# Sequence edits to a nanobody against a galectin

The target is a galectin, a member of a family of carbohydrate-binding proteins. The site examined here spans several β-strands and their adjoining loops, and it presents a mixture of aliphatic, aromatic and polar side chains.

Target sequence: MFLFSWVIVVTHLNIQPGDHIELKGQVAPDAKSFAVNLGRSGLDLALYFNPRFESQGDAWTIVCNSLQKGEWGEEQREPRFPFQQGQEGKMTFSFDAQEMCVTLQEHLELTFPNRLGLETISFLSVEGDFKVTSLKFK

The binder is a 118-residue nanobody (VHH) with the starting sequence: QLQLVESGGGLVQAGGSLRLSCTASGSTSIMGWFRQGPGKEREFVASINWIIGSTYYADSVKGRFTISRDNAKNTLYLQMNSLKSEDTAVYYCAALRFQNDIPPKVHWGKGTRVTVSS

All structures and effects on binding are computed, not measured. Each design is built on and compared with the template, the best design at that point. Residues are numbered sequentially along each chain, without an antibody numbering scheme.

## Phenylalanine 98 to tryptophan and proline 103 to lysine

With phenylalanine 98 changed to tryptophan and proline 103 to lysine, the binder is predicted to be a much looser partner. In the template, binder Phe98 lies against target Val7 and Glu127, and binder Pro103 against target Tyr48 and Trp72. The design cannot be placed reliably on the target, and the effects of the larger ring and the added charge cannot be separated.

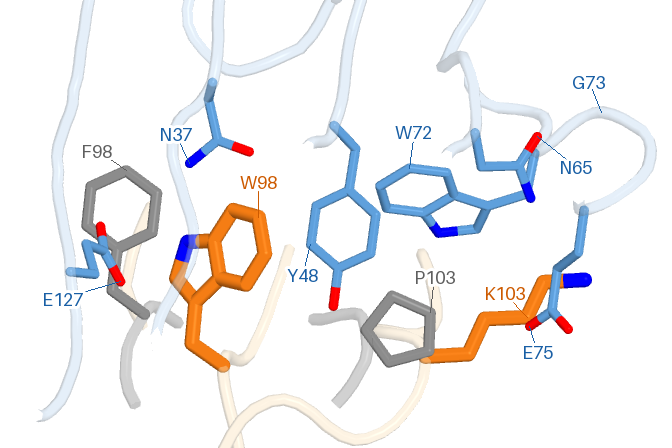
Phenylalanine 98 to tryptophan and proline 103 to lysine, with old side chains gray, new ones orange and target residues, including Tyr48, Trp72 and Glu127, blue. Dashes in these pictures mark polar contacts in a single prediction; only those that persist from model to model count as bonds in the text.

## Proline 104 to alanine

For proline 104 to alanine, the computed result is a large loss of binding. Binder Pro104 rests on target Tyr48 and Trp72, and its backbone hydrogen bonds to the latter. No dependable pose emerges for alanine, which probably gives up both contact with these aromatic rings and loop rigidity.

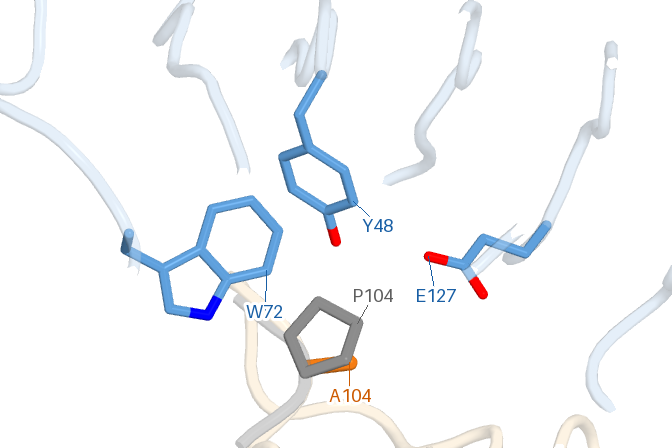
Proline 104 to alanine, with target Tyr48, Trp72 and Glu127.

## Isoleucine 30 to threonine

Compared with the template, the binder carrying isoleucine 30 to threonine shows a loss of predicted affinity. Binder Ile30 contacts target Gly42 and Leu43. The new pose is uncertain, but a smaller side chain bearing a hydroxyl plausibly suits this nonpolar patch less well.

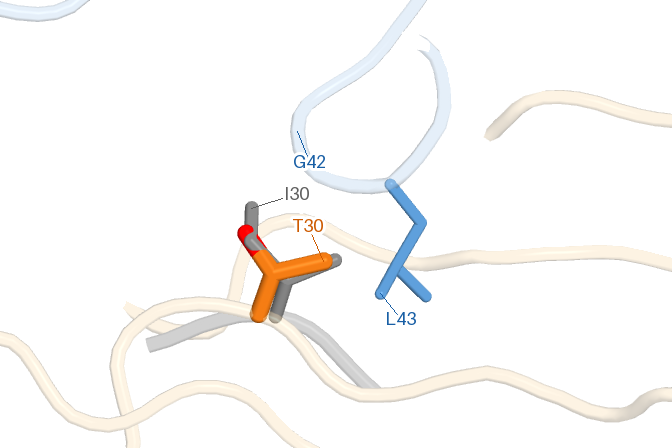
Isoleucine 30 to threonine, with target Gly42 and Leu43.

## Isoleucine 102 to glycine

Isoleucine 102 to glycine is expected to cause a large loss of affinity. Binder Ile102 leans on target Gln56, whereas the glycine design has no reliable placement. Removing the side chain may both forfeit that packing and loosen the loop just before binder Pro103 and Pro104.

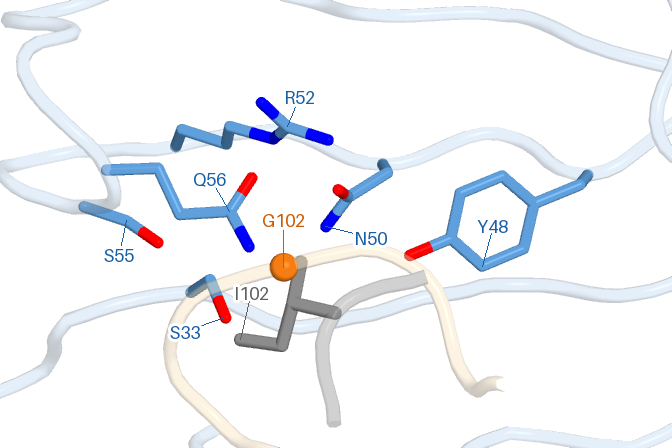
Isoleucine 102 to glycine, with target Tyr48, Arg52 and Gln56.

## Serine 54 to glycine and tyrosine 56 to histidine

Set against the template, the design combining serine 54 to glycine and tyrosine 56 to histidine has superior predicted binding. Binder residue 54 gives up most of its contact with target Thr11. Where binder Tyr56 meets target Arg40 and Ser41, the histidine reaches target Thr11, Ser41, Ser122 and Phe123 and hydrogen bonds to the backbone of Arg40. Binder Phe34 also gains target Gly70.

The compact imidazole may fit this largely polar patch better, although this comparison isolates neither edit. Both are carried forward.

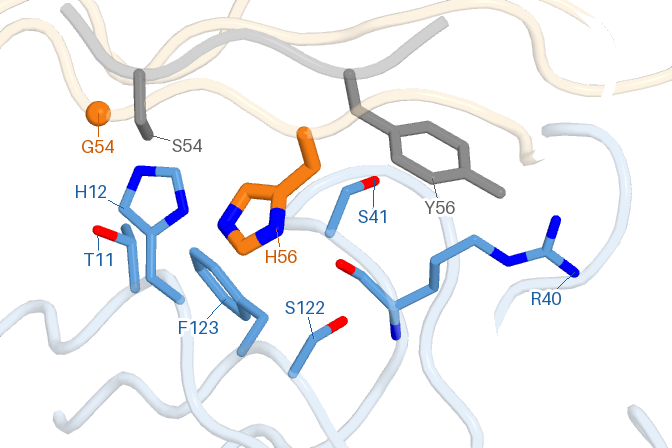
Serine 54 to glycine and tyrosine 56 to histidine, with target Thr11, Arg40, Ser41, Ser122 and Phe123.

## Isoleucine 51 to arginine

The predicted effect of isoleucine 51 to arginine on binding is positive. Neither residue touches the target consistently, so direct contacts do not explain the gain. Elsewhere, binder His56 now packs against target Arg40, and binder Phe98 picks up target Val9 as binder Asn49 draws away from it. Arg51 joins the template.

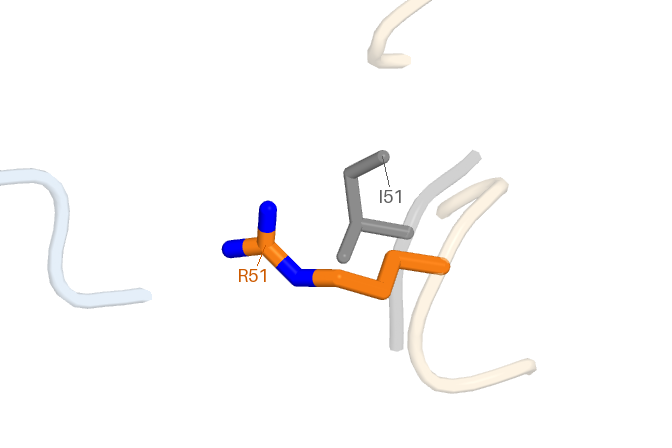
Isoleucine 51 to arginine, with no target residue near enough to be drawn.

## Asparagine 49 to valine

Changing asparagine 49 to valine is predicted to give the target a tighter partner. Binder Asn49 only grazes target Val9, whereas the new valine packs against it. A small branched hydrocarbon is probably a better neighbour for this nonpolar side chain than an amide, which is costly to strip of water. The edit is retained.

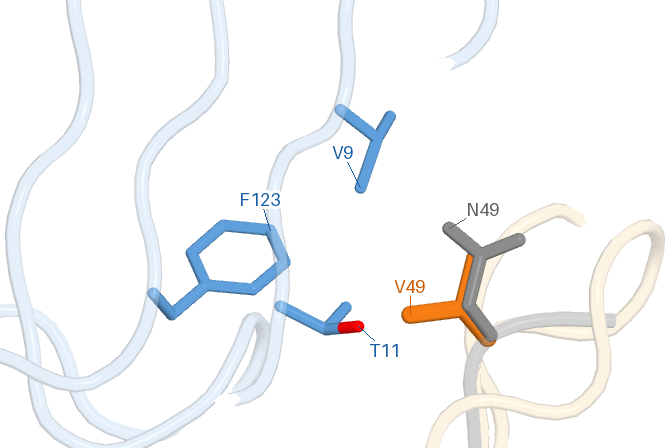
Asparagine 49 to valine, with target Val9, Thr11 and Phe123.

## Isoleucine 30 to threonine on the updated template

For isoleucine 30 to threonine on this template, the computed result is a loss of binding. Binder Ile30 now contacts target Gly42, Leu43 and Phe123. Threonine keeps the first two but exchanges Phe123 for target Trp6.

Binder Phe44 loses target Ser41, and binder His56 loses target Thr11 along with the hydrogen bond it makes in this template to the backbone of target Ser122. New contacts elsewhere with target Trp6 and Val9 apparently do not compensate.

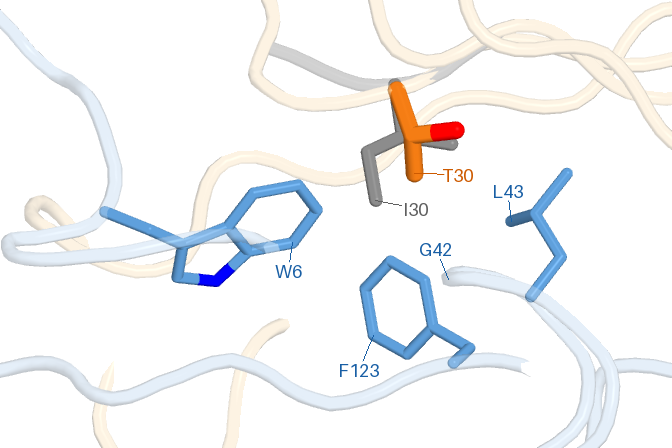
Isoleucine 30 to threonine, with target Trp6, Gly42, Leu43 and Phe123.

## Isoleucine 30 to phenylalanine

Relative to the template, isoleucine 30 to phenylalanine shows a loss of modelled affinity. The ring keeps the isoleucine's partners and adds target Val9, yet binder Phe44 and His56 lose the same contacts as with threonine. Hydrophobicity alone therefore seems insufficient, and isoleucine's shape may be what lets the surrounding interface settle.

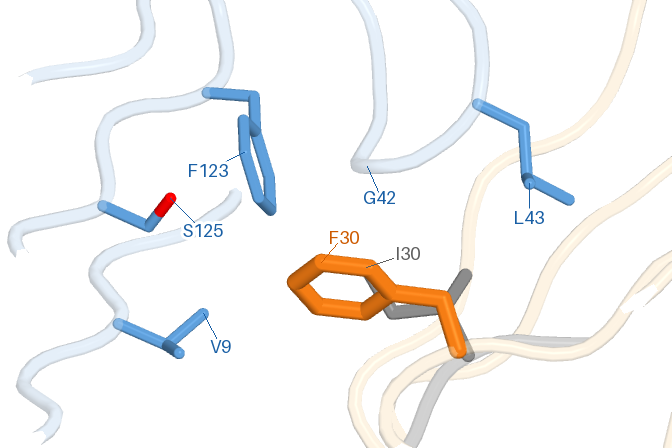
Isoleucine 30 to phenylalanine, with target Val9, Gly42, Leu43 and Phe123.

## Proline 103 to serine

Proline 103 to serine is expected to reduce affinity sharply. Binder Pro103 sits against target Tyr48 and Trp72, while serine leaves both and merely brushes target Arg52. Binder Phe44 and His56 also shed contacts. A small polar residue apparently cannot replace a rigid nonpolar ring against this aromatic pair.

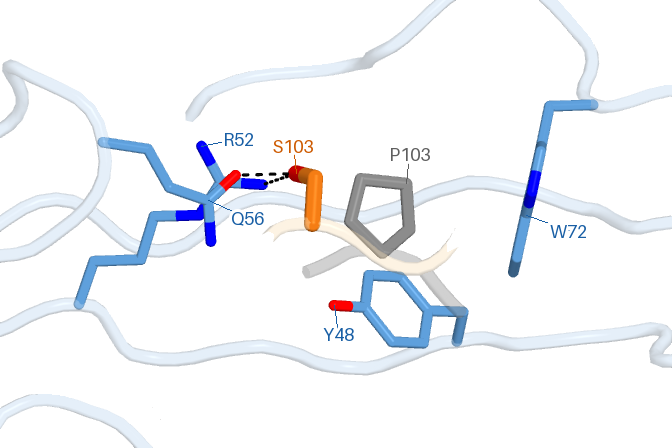
Proline 103 to serine, with target Tyr48, Arg52 and Trp72.

## Isoleucine 102 to glycine on the updated template

Set against this template, isoleucine 102 to glycine gives far inferior predicted binding. A backbone hydrogen bond to target Gln56 replaces the side-chain packing on that residue. Although some contacts form elsewhere, binder Phe98 leaves target Val7 and Val9 for Phe4, and binder Phe34 loses target Gly70. These changes are consistent with a more flexible loop that holds its side chains less well in place.

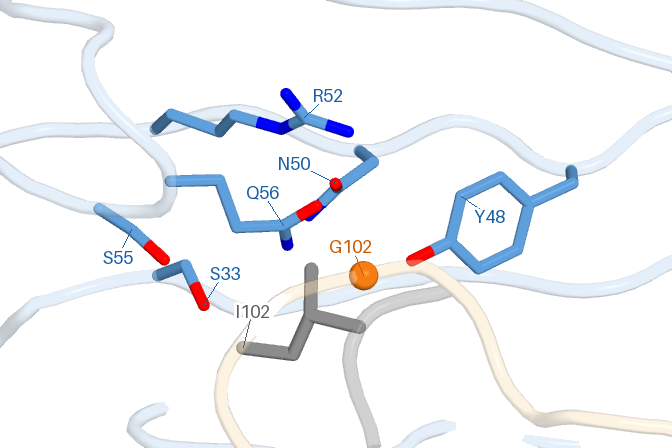
Isoleucine 102 to glycine, with target Tyr48, Arg52 and Gln56.

## Valine 49 to threonine and glutamine 99 to glycine

The combined effect of valine 49 to threonine and glutamine 99 to glycine on computed binding is negative. Binder residue 49 switches from target Val9 to Thr11. Binder Gly99 retains the backbone hydrogen bond to target Glu127, but lacks glutamine's packing on target Val7 and its hydrogen bond to the backbone of target Ser5. Binder Phe98 also leaves target Val9. Poorer coverage of these valines may explain the loss, which cannot be assigned to either edit alone.

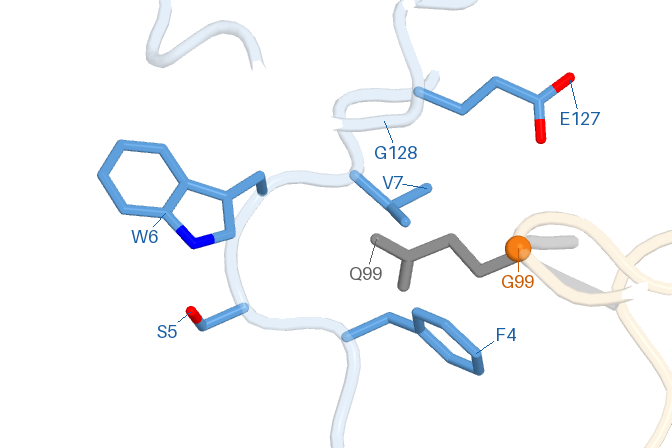
Glutamine 99 to glycine, with target Ser5, Val7 and Glu127.

## Threonine 55 to proline and phenylalanine 98 to tryptophan

With threonine 55 changed to proline and phenylalanine 98 to tryptophan, the binder is predicted to be an essentially unchanged partner. Binder residue 55 keeps its backbone hydrogen bond to target His12. The tryptophan retains target Val7 and Val9 and extends to Phe123, Ser125 and Glu127, but binder Phe44 and His56 lose contacts. Gains and losses may cancel, and neither edit is carried forward.

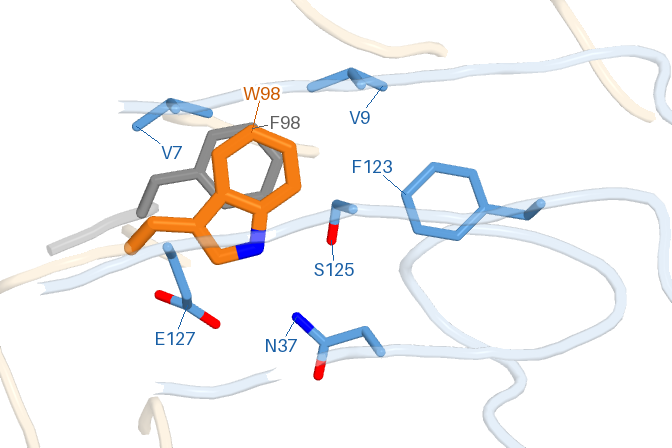
Phenylalanine 98 to tryptophan, with target Val7, Val9, Phe123, Ser125 and Glu127.

## Glycine 32 to isoleucine

For glycine 32 to isoleucine, the modelled result is a large loss of binding. Binder Gly32 makes only a glancing contact with target Leu43, and the edited binder yields no trustworthy pose. There may be no room for a bulky branched side chain, either against the target or within the nanobody.

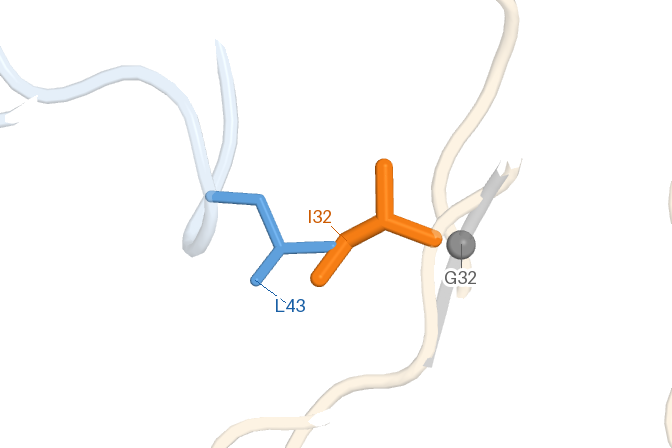
Glycine 32 to isoleucine, laid onto the template's pose, with target Leu43.

## Proline 103 to aspartate

Compared with the template, the binder carrying proline 103 to aspartate shows a large drop in predicted affinity. Packing on target Tyr48 and Trp72 disappears, and the new carboxylate lies near the like charge of target Glu75. The pose shifts, breaking the hydrogen bonds of binder Thr55 and His56. Repulsion may contribute, but uncharged serine also fares badly, which points to removal of the proline ring as the shared cause.

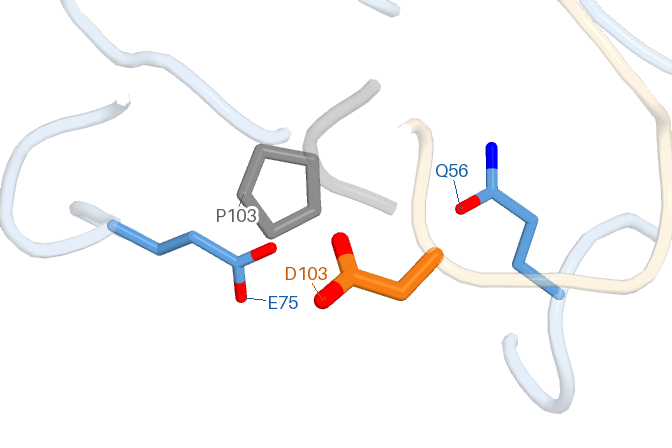
Proline 103 to aspartate, with the old binder laid onto the new pose beside target Gln56 and Glu75.

## Glycine 54 to serine

Glycine 54 to serine is expected to make no real difference to affinity. Binder Gly54 scarcely reaches target Thr11 and His12, whereas the restored serine hydrogen bonds to both. In exchange, binder Thr55 and His56 lose their hydrogen bonds to the target. The template keeps glycine, and the parity suggests that histidine 56 supplies most of the earlier joint gain.

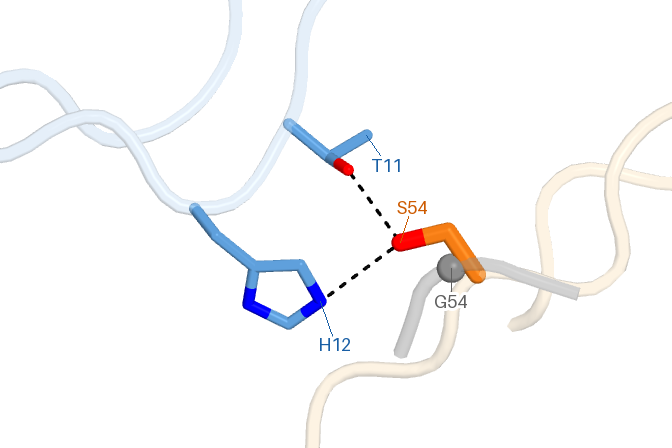
Glycine 54 to serine, with target Thr11 and His12.

## Histidine 56 to tyrosine and isoleucine 102 to glycine

Against the template, the design pairing histidine 56 to tyrosine with isoleucine 102 to glycine is far inferior in computed binding. The tyrosine touches target Arg40, Ser41 and Ser122, but lacks histidine's hydrogen bond and its contacts with target Thr11 and Phe123. Binder Gly102 only skims target Tyr48 and Gln56. Because that glycine is very costly alone, the outcome says little about the tyrosine.

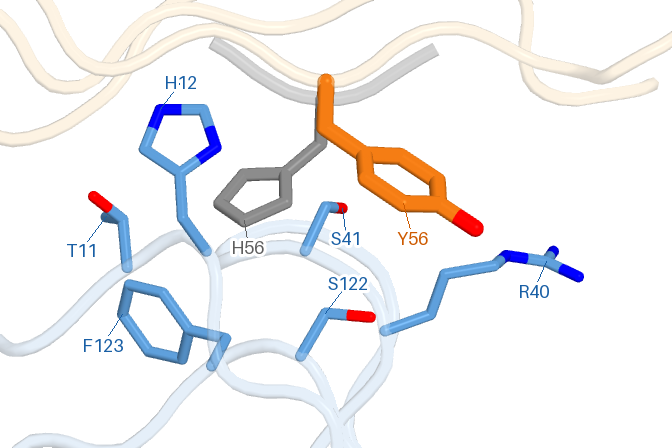
Histidine 56 to tyrosine, with target Thr11, Arg40, Ser41, Ser122 and Phe123.

## Arginine 51 to tyrosine and proline 103 to serine

The predicted effect on binding of arginine 51 to tyrosine with proline 103 to serine is strongly negative. Unlike arginine, the tyrosine finds a steady partner in target Phe2. The serine hydrogen bonds to target Gln56 but abandons Tyr48 and Trp72. The binder shifts, and its Ile30, Thr55 and His56 each lose a contact. Given its effect alone, the serine could account for the loss.

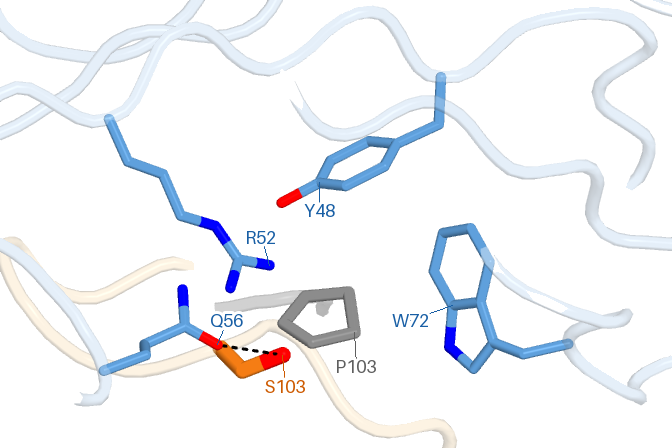
Proline 103 to serine, with target Tyr48, Gln56 and Trp72.

## What the target favors

The best design carries asparagine 49 to valine, isoleucine 51 to arginine, serine 54 to glycine and tyrosine 56 to histidine. Its predicted binding is far better than that of the start, and its interface is modelled with confidence.

Final sequence: QLQLVESGGGLVQAGGSLRLSCTASGSTSIMGWFRQGPGKEREFVASIVWRIGGTHYADSVKGRFTISRDNAKNTLYLQMNSLKSEDTAVYYCAALRFQNDIPPKVHWGKGTRVTVSS

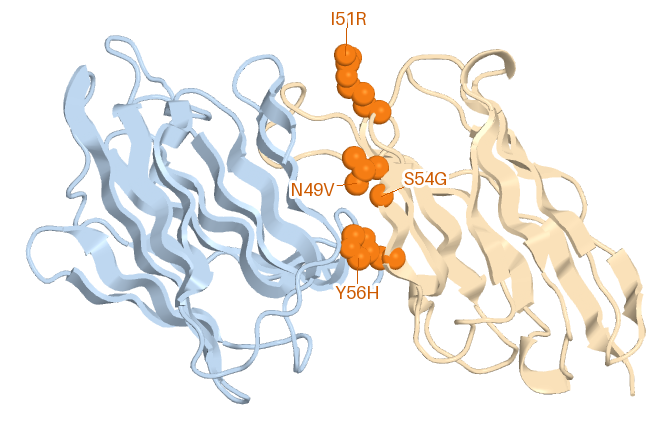
The whole final complex, with the target pale blue, the binder pale orange and side chains that differ from the start as orange spheres.

The predictions most strongly favor keeping binder Pro103 and Pro104 against target Tyr48 and Trp72, with binder Ile102 beside them on target Gln56. They also favor well-fitted aliphatic side chains: isoleucine at binder position 30 for target Leu43 and Phe123, and valine at 49 for target Val9. Histidine appears to suit position 56, where it combines packing with a hydrogen bond to the target backbone. Arginine is preferred to isoleucine at 51 for reasons the contacts leave open, and position 54 accepts glycine or serine.

Binder Phe98 and Gln99 cover target Val7, and binder Glu41 and Arg42 form salt bridges with target Lys69 and Glu71, although no design isolates their contributions. The predictions disfavor replacing either proline, placing glycine at 102, introducing isoleucine's bulk at 32, or using threonine or phenylalanine at 30. Added contacts appear to offer little when they displace existing ones, particularly those of binder His56.